The target was the flagellar protein FlbD from Actinomycetes, or possibly one domain of it. Its site spanned strands, loops and part of a helix, and mixed many acidic side chains with arginines and small nonpolar patches. The binder was an antibody Fv, made of heavy-chain (HC) and light-chain (LC) variable domains.

Target sequence: MITVTRLDSTRFAVNPDLIERIQESPDTTLHMVDGHVYVVREDMDAVIALVVDYRARVLGAAQALTSHAPAARTEV

Starting design: VH: QVQLTESGPGLVAPSQSLSITCTVSGFSLSTGEAHWVRQPPGKGLEWLVVILGDGSTNYNSALKSRLSISKDNSKSQVFLKMNSLQTDDTAMYYCARLFSPIYWGQGTTLTVSS VL: DIELTQSPATLSVTPGDSVSLSCRASQSIETQLHWYQQKSHESPRLLIKYARIRASGIPSRFSGSGSGTDFTLSINSVETEDFGMYFCQQDFGAQITFGGGTKLEIK

Modelled complex:
């Protein structure tokens, strides 16, 4: 999940796997695969950065799990 | 291309009201937002107010009692009114977009002097 | 309201020096921090958006970093055109606020 901001300052989480496309006309809109459209304060570059950071955190957490359980998982 | 252009009276006397207009192009006021920001000479920036596409507004809480924003979507115009002007309201007044692609107008100078 | 504190107030440097400007928020604003340059008699110019993303047309010598409460604008090898005022701005809260500014001046 990534957190984005509506123009009125309220925040919500969106599933980045369900974003079909991001448009700037010039306002930034998130077009969801189910047809919903959200106007957000974050621009395209910022939303892309949020998605990249989310996926990086997921990979980092997965690596930490394999590193932090060596005593319990040292059998071959 | 987004453009914002401010126009105002330039000089007003203390206790009077400011009325300034922002004319916009390159986006729709029915969906996009517009802000007013001011800057006293040689000082920092102070955010005043936003009007959203749906007409809802949010004011700087310290100035809310003296500020009023409105718009005419069909004319692509945003209007700022400020009451009870004092000399410390002397500033450059900017119309801006601060959420979507960020863009600033050139500003209009207001001098409050007797 | 979320207060932004910029430091130093004035920074005197020779062209070619590398500098860092600080902006500290009174509470976490995540990455909702933008940096502007302003020269005399001009409108603010967006440099960095969302703490670390360079705006279009901004030279690569400008970079931003930080999240939460502590943010840094870095200028690698200052050029003569970089002298002027620098402001940070947040839009995390309902009240938009600006820092007091840092003046970058020639030594």
């Amino acid at each position: 999940m990534i957190t984005v901001t509506r123009l009125d300052s309220t925040r919500f989480a969106v599933n980045p796997d369900l974003i079909e496309r991001i448009q700037e006309s010039p306002d930034t809109t998130l077009h969801m695969v189910d047809g919903h459209v959200y106007v957000v304060r974050e621009d395209m570059d910022a939303v892309i950065a949020l998605v990249v950071d989310y996926r990086a955190r997921v990979l980092g957490a997965a690596q930490a799990l394999t590193s932090h359980a060596p005593a319990a998982r040292t059998e071959v | 291309q987004v453009q914002l252009t401010e126009s105002g009276p330039g000089l007003v006397a203390p206790s009077q009201s400011l009325s300034i207009t922002c004319t916009v192009s390159g986006f729709s006021l029915s969906t996009g937002e517009a802000h007013w920001v001011r800057q006293p000479p040689g000082k920092g920036l102070e955010w005043l107010v936003v009007i959203l596409g749906d007409g809802s507004t949010n004011y700087n809480s310290a100035l809310k009692s003296r500020l009023s924003i409105s718009k005419d979507n069909s004319k692509s115009q945003v209007f700022l009114k400020m009451n009870s002007l004092q000399t410390d309201d002397t500033a450059m007044y900017y119309c801006a977009r601060l959420f979507s692609p960020i863009y600033w107008g050139q500003g209009t100078t207001l001098t409050v002097s007797s | 309201d979320i207060e932004l504190t910029q430091s130093p107030a004035t920074l005197s440097v020779t062209p070619g020096d590398s500098v860092s400007l600080s902006c500290r928020a009174s509470q976490s604003i995540e990455t909702q921090l933008h940096w502007y340059q302003q020269k005399s008699h001009e409108s603010p110019r967006l440099l960095i958006k969302y703490a670390r993303i360079r705006a279009s047309g901004i030279p690569s010598r400008f970079s931003g970093s930080g999240s939460g409460t502590d943010f840094t604008l870095s200028i690698n090898s200052v050029e003569t055109e970089d002298f002027g005022m620098y402001f940070c701005q947040q839009d995390f809260g309902a009240q938009i606020t600006f820092g007091g500014g840092t003046k970058l001046e020639i030594k």

All structures and binding outcomes here were computed, not measured. Numbering runs sequentially along each chain rather than following an antibody scheme, and residues without an HC or LC label belong to the target.

In the starting model, the HC faced the loops bearing Leu7, Pro26 and Asp27, while the LC covered Thr5, Arg11 and the helix around Ala46. Both reached Arg41. Each round made one swap in the best design so far and was judged against it.

The first round, LC Ile96→Leu in CDR-L3, left predicted binding about the same. Neither isomer made steady contact with the target, so rearranging the branch had little to act on. The swap was not kept.

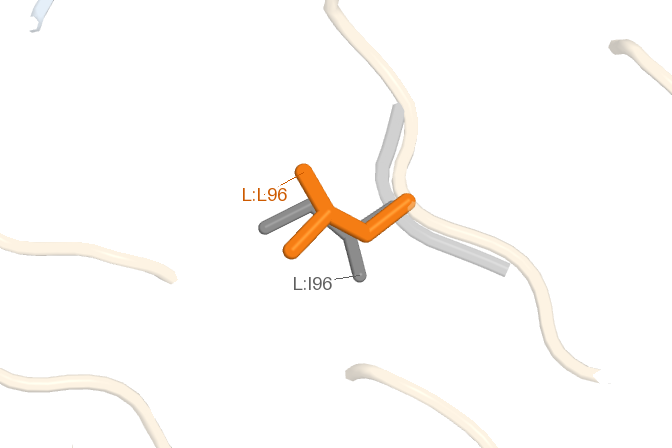
LC Ile96→Leu, with no target residue near enough to draw; close-ups show the old side chain in gray, the new one in orange and target residues in blue. Dashes in these pictures mark polar contacts in a single prediction; a bond that most other predictions lack is treated as absent in the text.

HC Phe99→Leu, in CDR-H3, was predicted to impair binding greatly. The phenyl ring had rested against Leu7 and Arg41, and with leucine the complex could not be modelled reliably. A flat aromatic face can lie along an arginine while also covering a nonpolar neighbour, which the smaller leucine probably could not do.

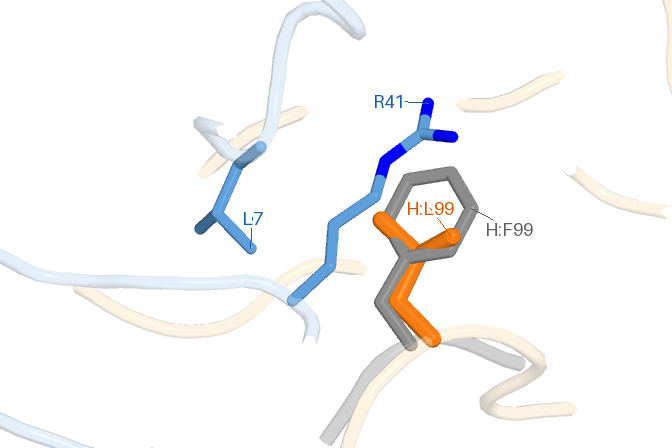
HC Phe99→Leu, shown with target Leu7 and Arg41.

In round 3, HC Phe27→Val in CDR-H1 made no real difference to predicted binding and was set aside. Valine lay against Pro26 as phenylalanine had, suggesting that a modest nonpolar group was enough for this contact.

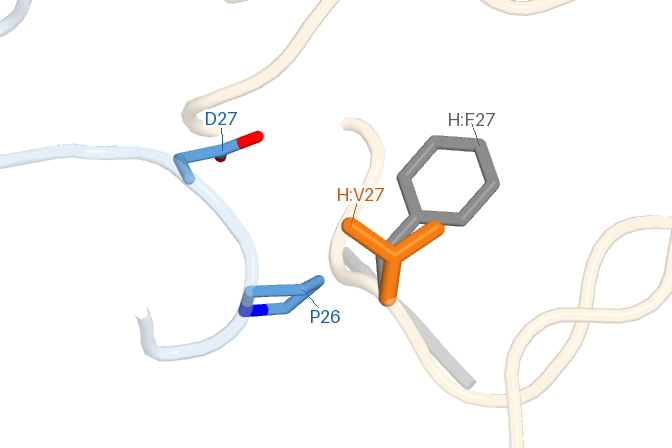
HC Phe27→Val beside target Pro26 and Asp27.

With LC Tyr50→Gly in CDR-L2, the design was expected to be a much weaker binder. Tyrosine had hydrogen-bonded to the Arg41 backbone and pressed against Glu42 and Ala46. Glycine has no side chain for either job, and the model found no dependable placement for the antibody.

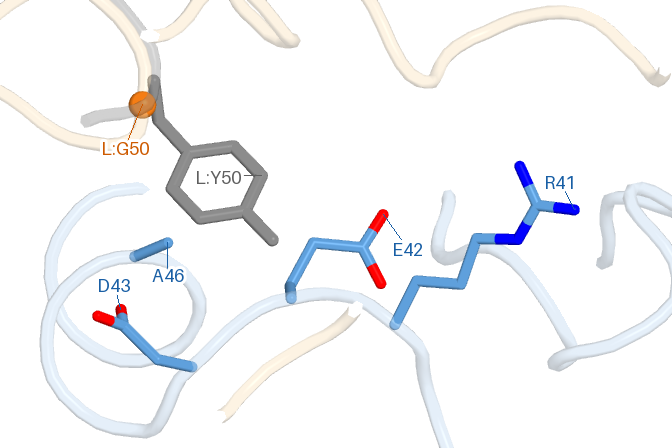
LC Tyr50→Gly with target Arg41, Glu42, Asp43 and Ala46.

LC Ile53→His, in the same loop, was predicted to impair binding severely. Isoleucine had sat on Asp45 and Ala46 in the helix, whereas the histidine variant's position on the target was uncertain. A rigid, polar ring may have been a poor match for a surface that had accommodated a branched hydrocarbon.

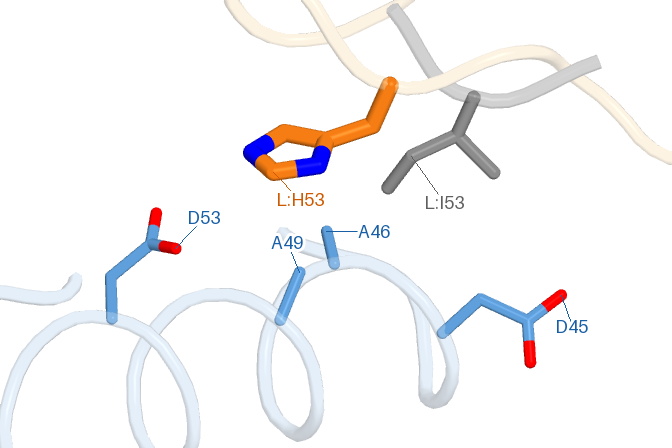
LC Ile53→His near target Asp45, Ala46, Ala49 and Asp53.

Round 6 tried LC Tyr50→Ile, and a far weaker binder was expected. No trustworthy arrangement of the complex emerged. Isoleucine supplies nonpolar bulk but lacks the ring that had met Glu42 and Ala46 and the hydroxyl available to the Arg41 backbone, so greasiness alone seemed insufficient.

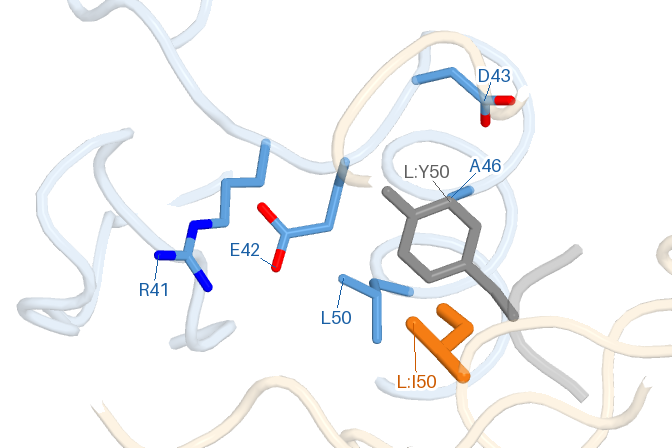
LC Tyr50→Ile among target Arg41, Glu42, Asp43, Ala46 and Leu50.

Predicted binding was greatly impaired by LC Ile53→Val, which also left the docking uncertain. Valine keeps isoleucine's branching but is one carbon shorter. That carbon may have been needed to reach Asp45 and Ala46, especially as an alanine protrudes so little from a helix.

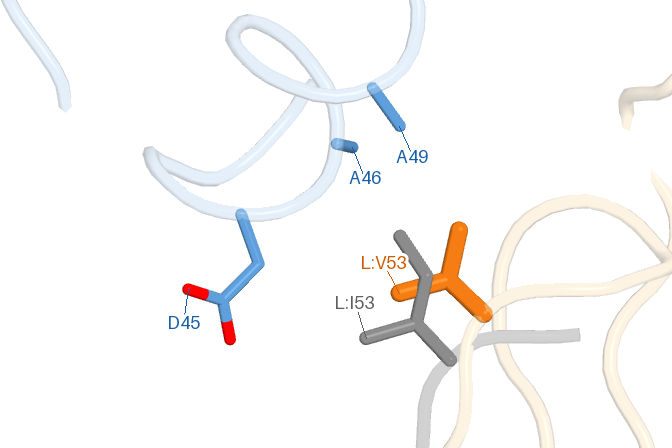
LC Ile53→Val facing target Asp45, Ala46 and Ala49.

HC Ser100→Asp, in CDR-H3, was expected to give a weaker binder. Serine had only grazed Asp27, Thr28 and Arg41, and the aspartate variant could not be placed with confidence. With Glu24, Asp27 and Asp43 in the vicinity, a larger, negatively charged side chain probably brought repulsion or crowding.

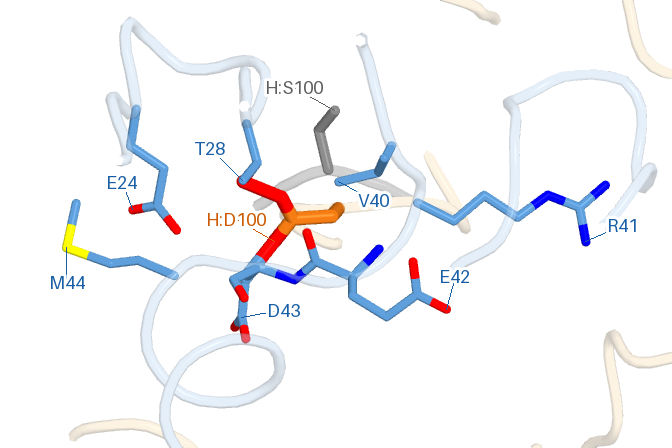
HC Ser100→Asp amid target Glu24, Thr28, Val40, Arg41, Glu42, Asp43 and Met44.

In round 9, LC Ala94→Ser in CDR-L3 left predicted binding essentially unchanged. Alanine had brushed Ser9, and serine found no steady partner. Elsewhere, LC Gln32 lost its hydrogen bond to Thr5 and LC Phe92 its packing on Arg11, apparently at little cost. The starting sequence remained the best design so far.

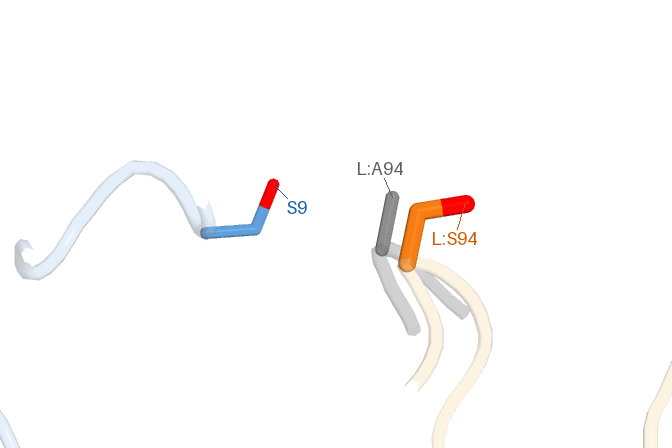
LC Ala94→Ser next to target Ser9.

LC Gln32→His, in CDR-L1, was predicted to improve binding greatly and was carried forward. Glutamine had hydrogen-bonded to Thr5 and Glu42, yet histidine made only glancing contact with them, while HC Ser100 gained a hydrogen bond to Thr28. These contacts did not readily explain so large a gain. The ring may have let the whole Fv sit more favorably.

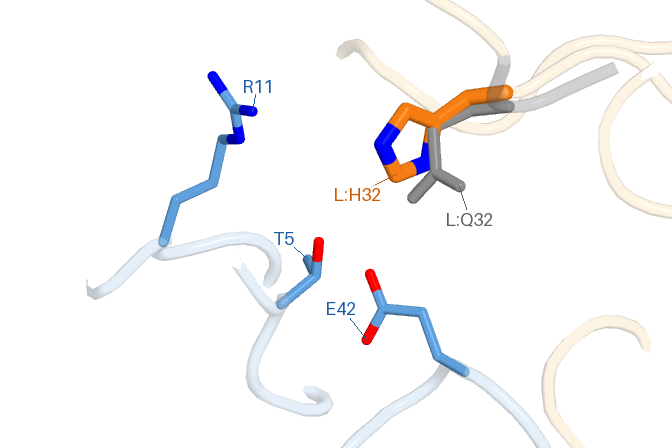
LC Gln32→His with target Thr5, Arg11 and Glu42.

Changing that residue again, LC His32→Asp, gave what was expected to be a much weaker binder, so histidine stayed. In place of the light touch on Thr5 and Glu42, aspartate formed a salt bridge with Arg11. HC Ser100 also traded its bond to Thr28 for one to the Asp43 backbone. A carboxylate near Glu42 may have cost more than the bridge returned, since a charge feels all its neighbours.

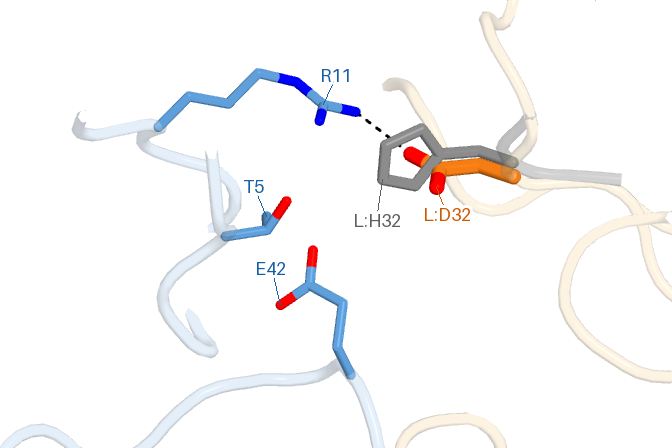
LC His32→Asp with target Thr5, Arg11 and Glu42.

Round 12, LC Ile53→Leu, was predicted neither to improve nor to impair binding appreciably, and isoleucine was retained. Leucine preserved the packing on Asp45 and Ala46 and extended it to Ala49. Taken with valine and histidine, this suggested that the helix needed an aliphatic side chain of about this size but tolerated different branching.

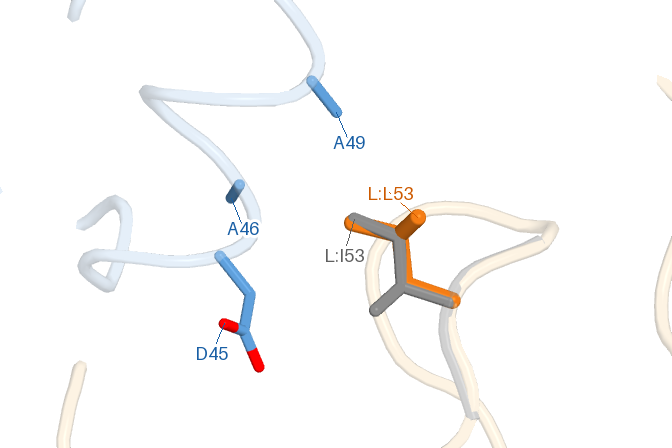
LC Ile53→Leu against target Asp45, Ala46 and Ala49.

A large loss of binding was predicted for HC Phe99→Tyr. The ring still lay against Leu7 and Arg41, but HC Ser100 lost its hydrogen bond to Thr28. The added hydroxyl may have been buried without a good partner, or may have nudged the loop. Given the leucine result, this position seemed to favor an aromatic ring with no polar tip.

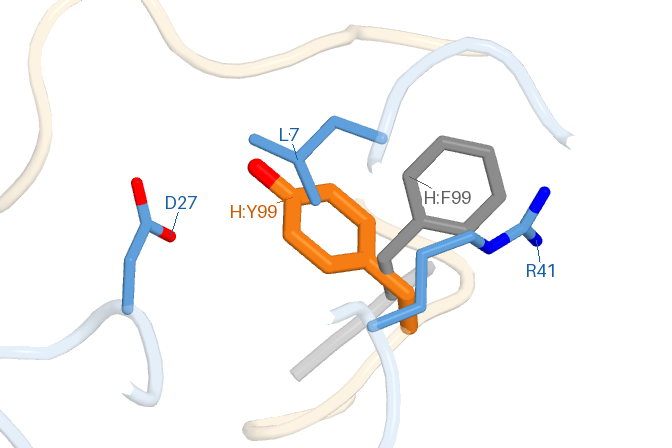
HC Phe99→Tyr with target Leu7, Asp27 and Arg41.

LC Tyr50→Asn was expected to make a far weaker binder. In the best design so far, tyrosine covered both Glu42 and Ala46, while asparagine held on to Ala46 alone. Glycine, isoleucine and asparagine had now all fallen short, pointing to the reach and breadth of the tyrosine side chain as the likely requirement.

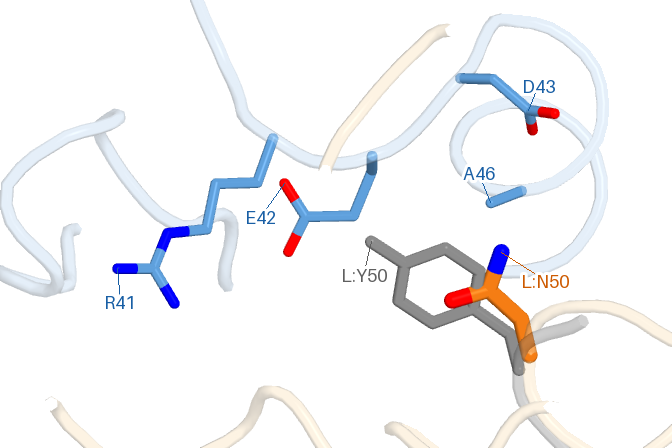
LC Tyr50→Asn with target Arg41, Glu42, Asp43 and Ala46.

In round 15, HC Glu33→Gln in CDR-H1 was predicted to improve binding, and it joined LC His32 in the best design so far. Glutamate had held a negative charge close to Asp27. Glutamine, similar in shape but neutral, merely skimmed Leu7 and Asp27. Hydrogen bonds from HC Thr31 to Asp27 and from HC Ser100 to Thr28 disappeared, so relief of repulsion apparently outweighed their loss.

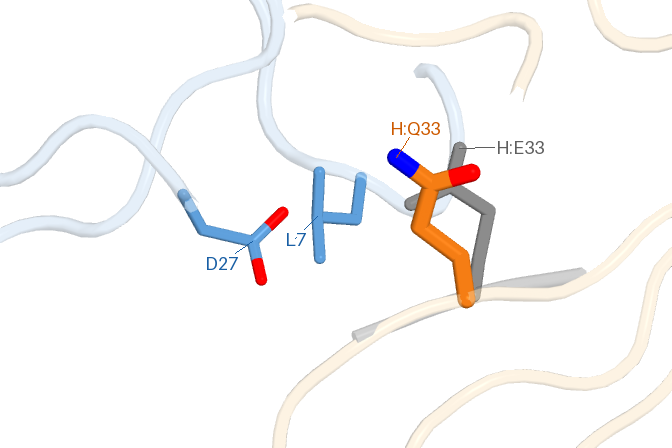
HC Glu33→Gln near target Leu7 and Asp27.

With HC Thr31→Lys, also in CDR-H1, a weaker binder was expected, and the swap was dropped. Threonine had lightly touched Leu7 and Asp27. Lysine only grazed Asp27 and formed no salt bridge, so an opposite charge nearby did not guarantee a pairing. HC Gln33 gained a hydrogen bond to Asp27 and LC His32 one to Arg11, leaving the decline without a clear explanation in the contacts.

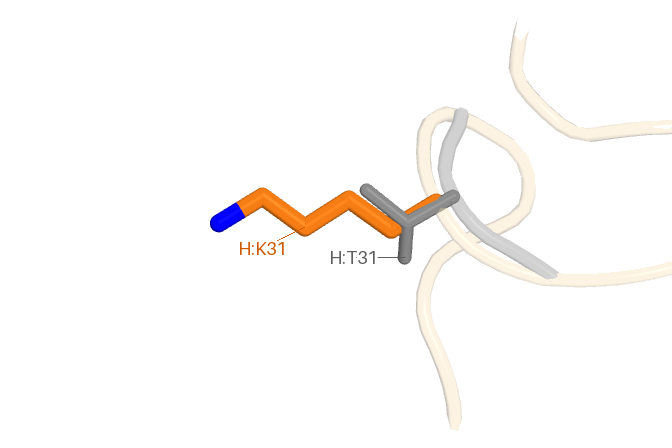
HC Thr31→Lys, with no target residue close enough to be drawn.

HC Ser100→Gly was predicted to improve binding and was kept. By this stage serine leaned on Asp43 and made a backbone-to-backbone hydrogen bond with Arg41. Glycine kept that bond, which needs no side chain. Its neighbour HC Pro101 gained packing on Glu24 and Asp43, and HC Gln33 hydrogen-bonded to Asp27. Removing the side chain probably let CDR-H3 settle closer, consistent with the poorer showing of the bulkier aspartate.

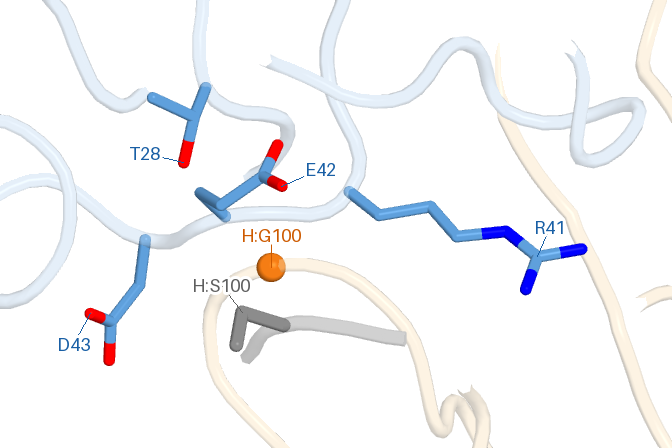
HC Ser100→Gly with target Thr28, Arg41, Glu42 and Asp43.

The best design overall combined LC Gln32→His, HC Glu33→Gln and HC Ser100→Gly. It was expected to be a much stronger binder than the start, and its interface was modelled with confidence.

Final design: VH: QVQLTESGPGLVAPSQSLSITCTVSGFSLSTGQAHWVRQPPGKGLEWLVVILGDGSTNYNSALKSRLSISKDNSKSQVFLKMNSLQTDDTAMYYCARLFGPIYWGQGTTLTVSS VL: DIELTQSPATLSVTPGDSVSLSCRASQSIETHLHWYQQKSHESPRLLIKYARIRASGIPSRFSGSGSGTDFTLSINSVETEDFGMYFCQQDFGAQITFGGGTKLEIK

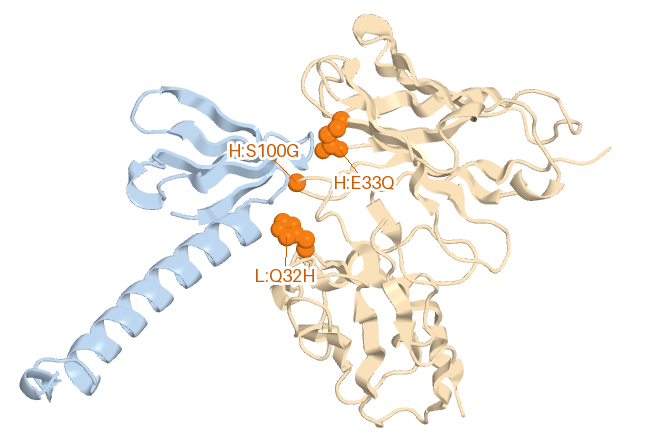
The whole final complex, with the target in pale blue, the binder in pale orange and the side chains that differ from the start as orange spheres.

Taken together, the predictions favored an interface built around Arg41, with phenylalanine at HC 99 spanning it and Leu7, and tyrosine at LC 50 bonding to its backbone and covering Glu42 and Ala46. The backbones of HC Gly100, LC Asp91 and LC Gly93 also bonded to Arg41. The helix favored isoleucine or leucine at LC 53. Of the residues tried, histidine suited LC 32 best, neutral glutamine HC 33 and glycine HC 100. Salt bridges joined HC Arg97 to Asp27, LC Lys49 to Asp43 and Asp45, and LC Glu30 to Arg11, although no swap tested them.

The predictions disfavored acidic side chains at HC 33, HC 100 and LC 32, all near target carboxylates, as well as lysine at HC 31. They also argued against losing the ring at HC 99 or LC 50, adding a hydroxyl at HC 99, or putting a shorter or polar residue at LC 53. HC 27, LC 94 and LC 96 tolerated the swaps tried, with no predicted benefit.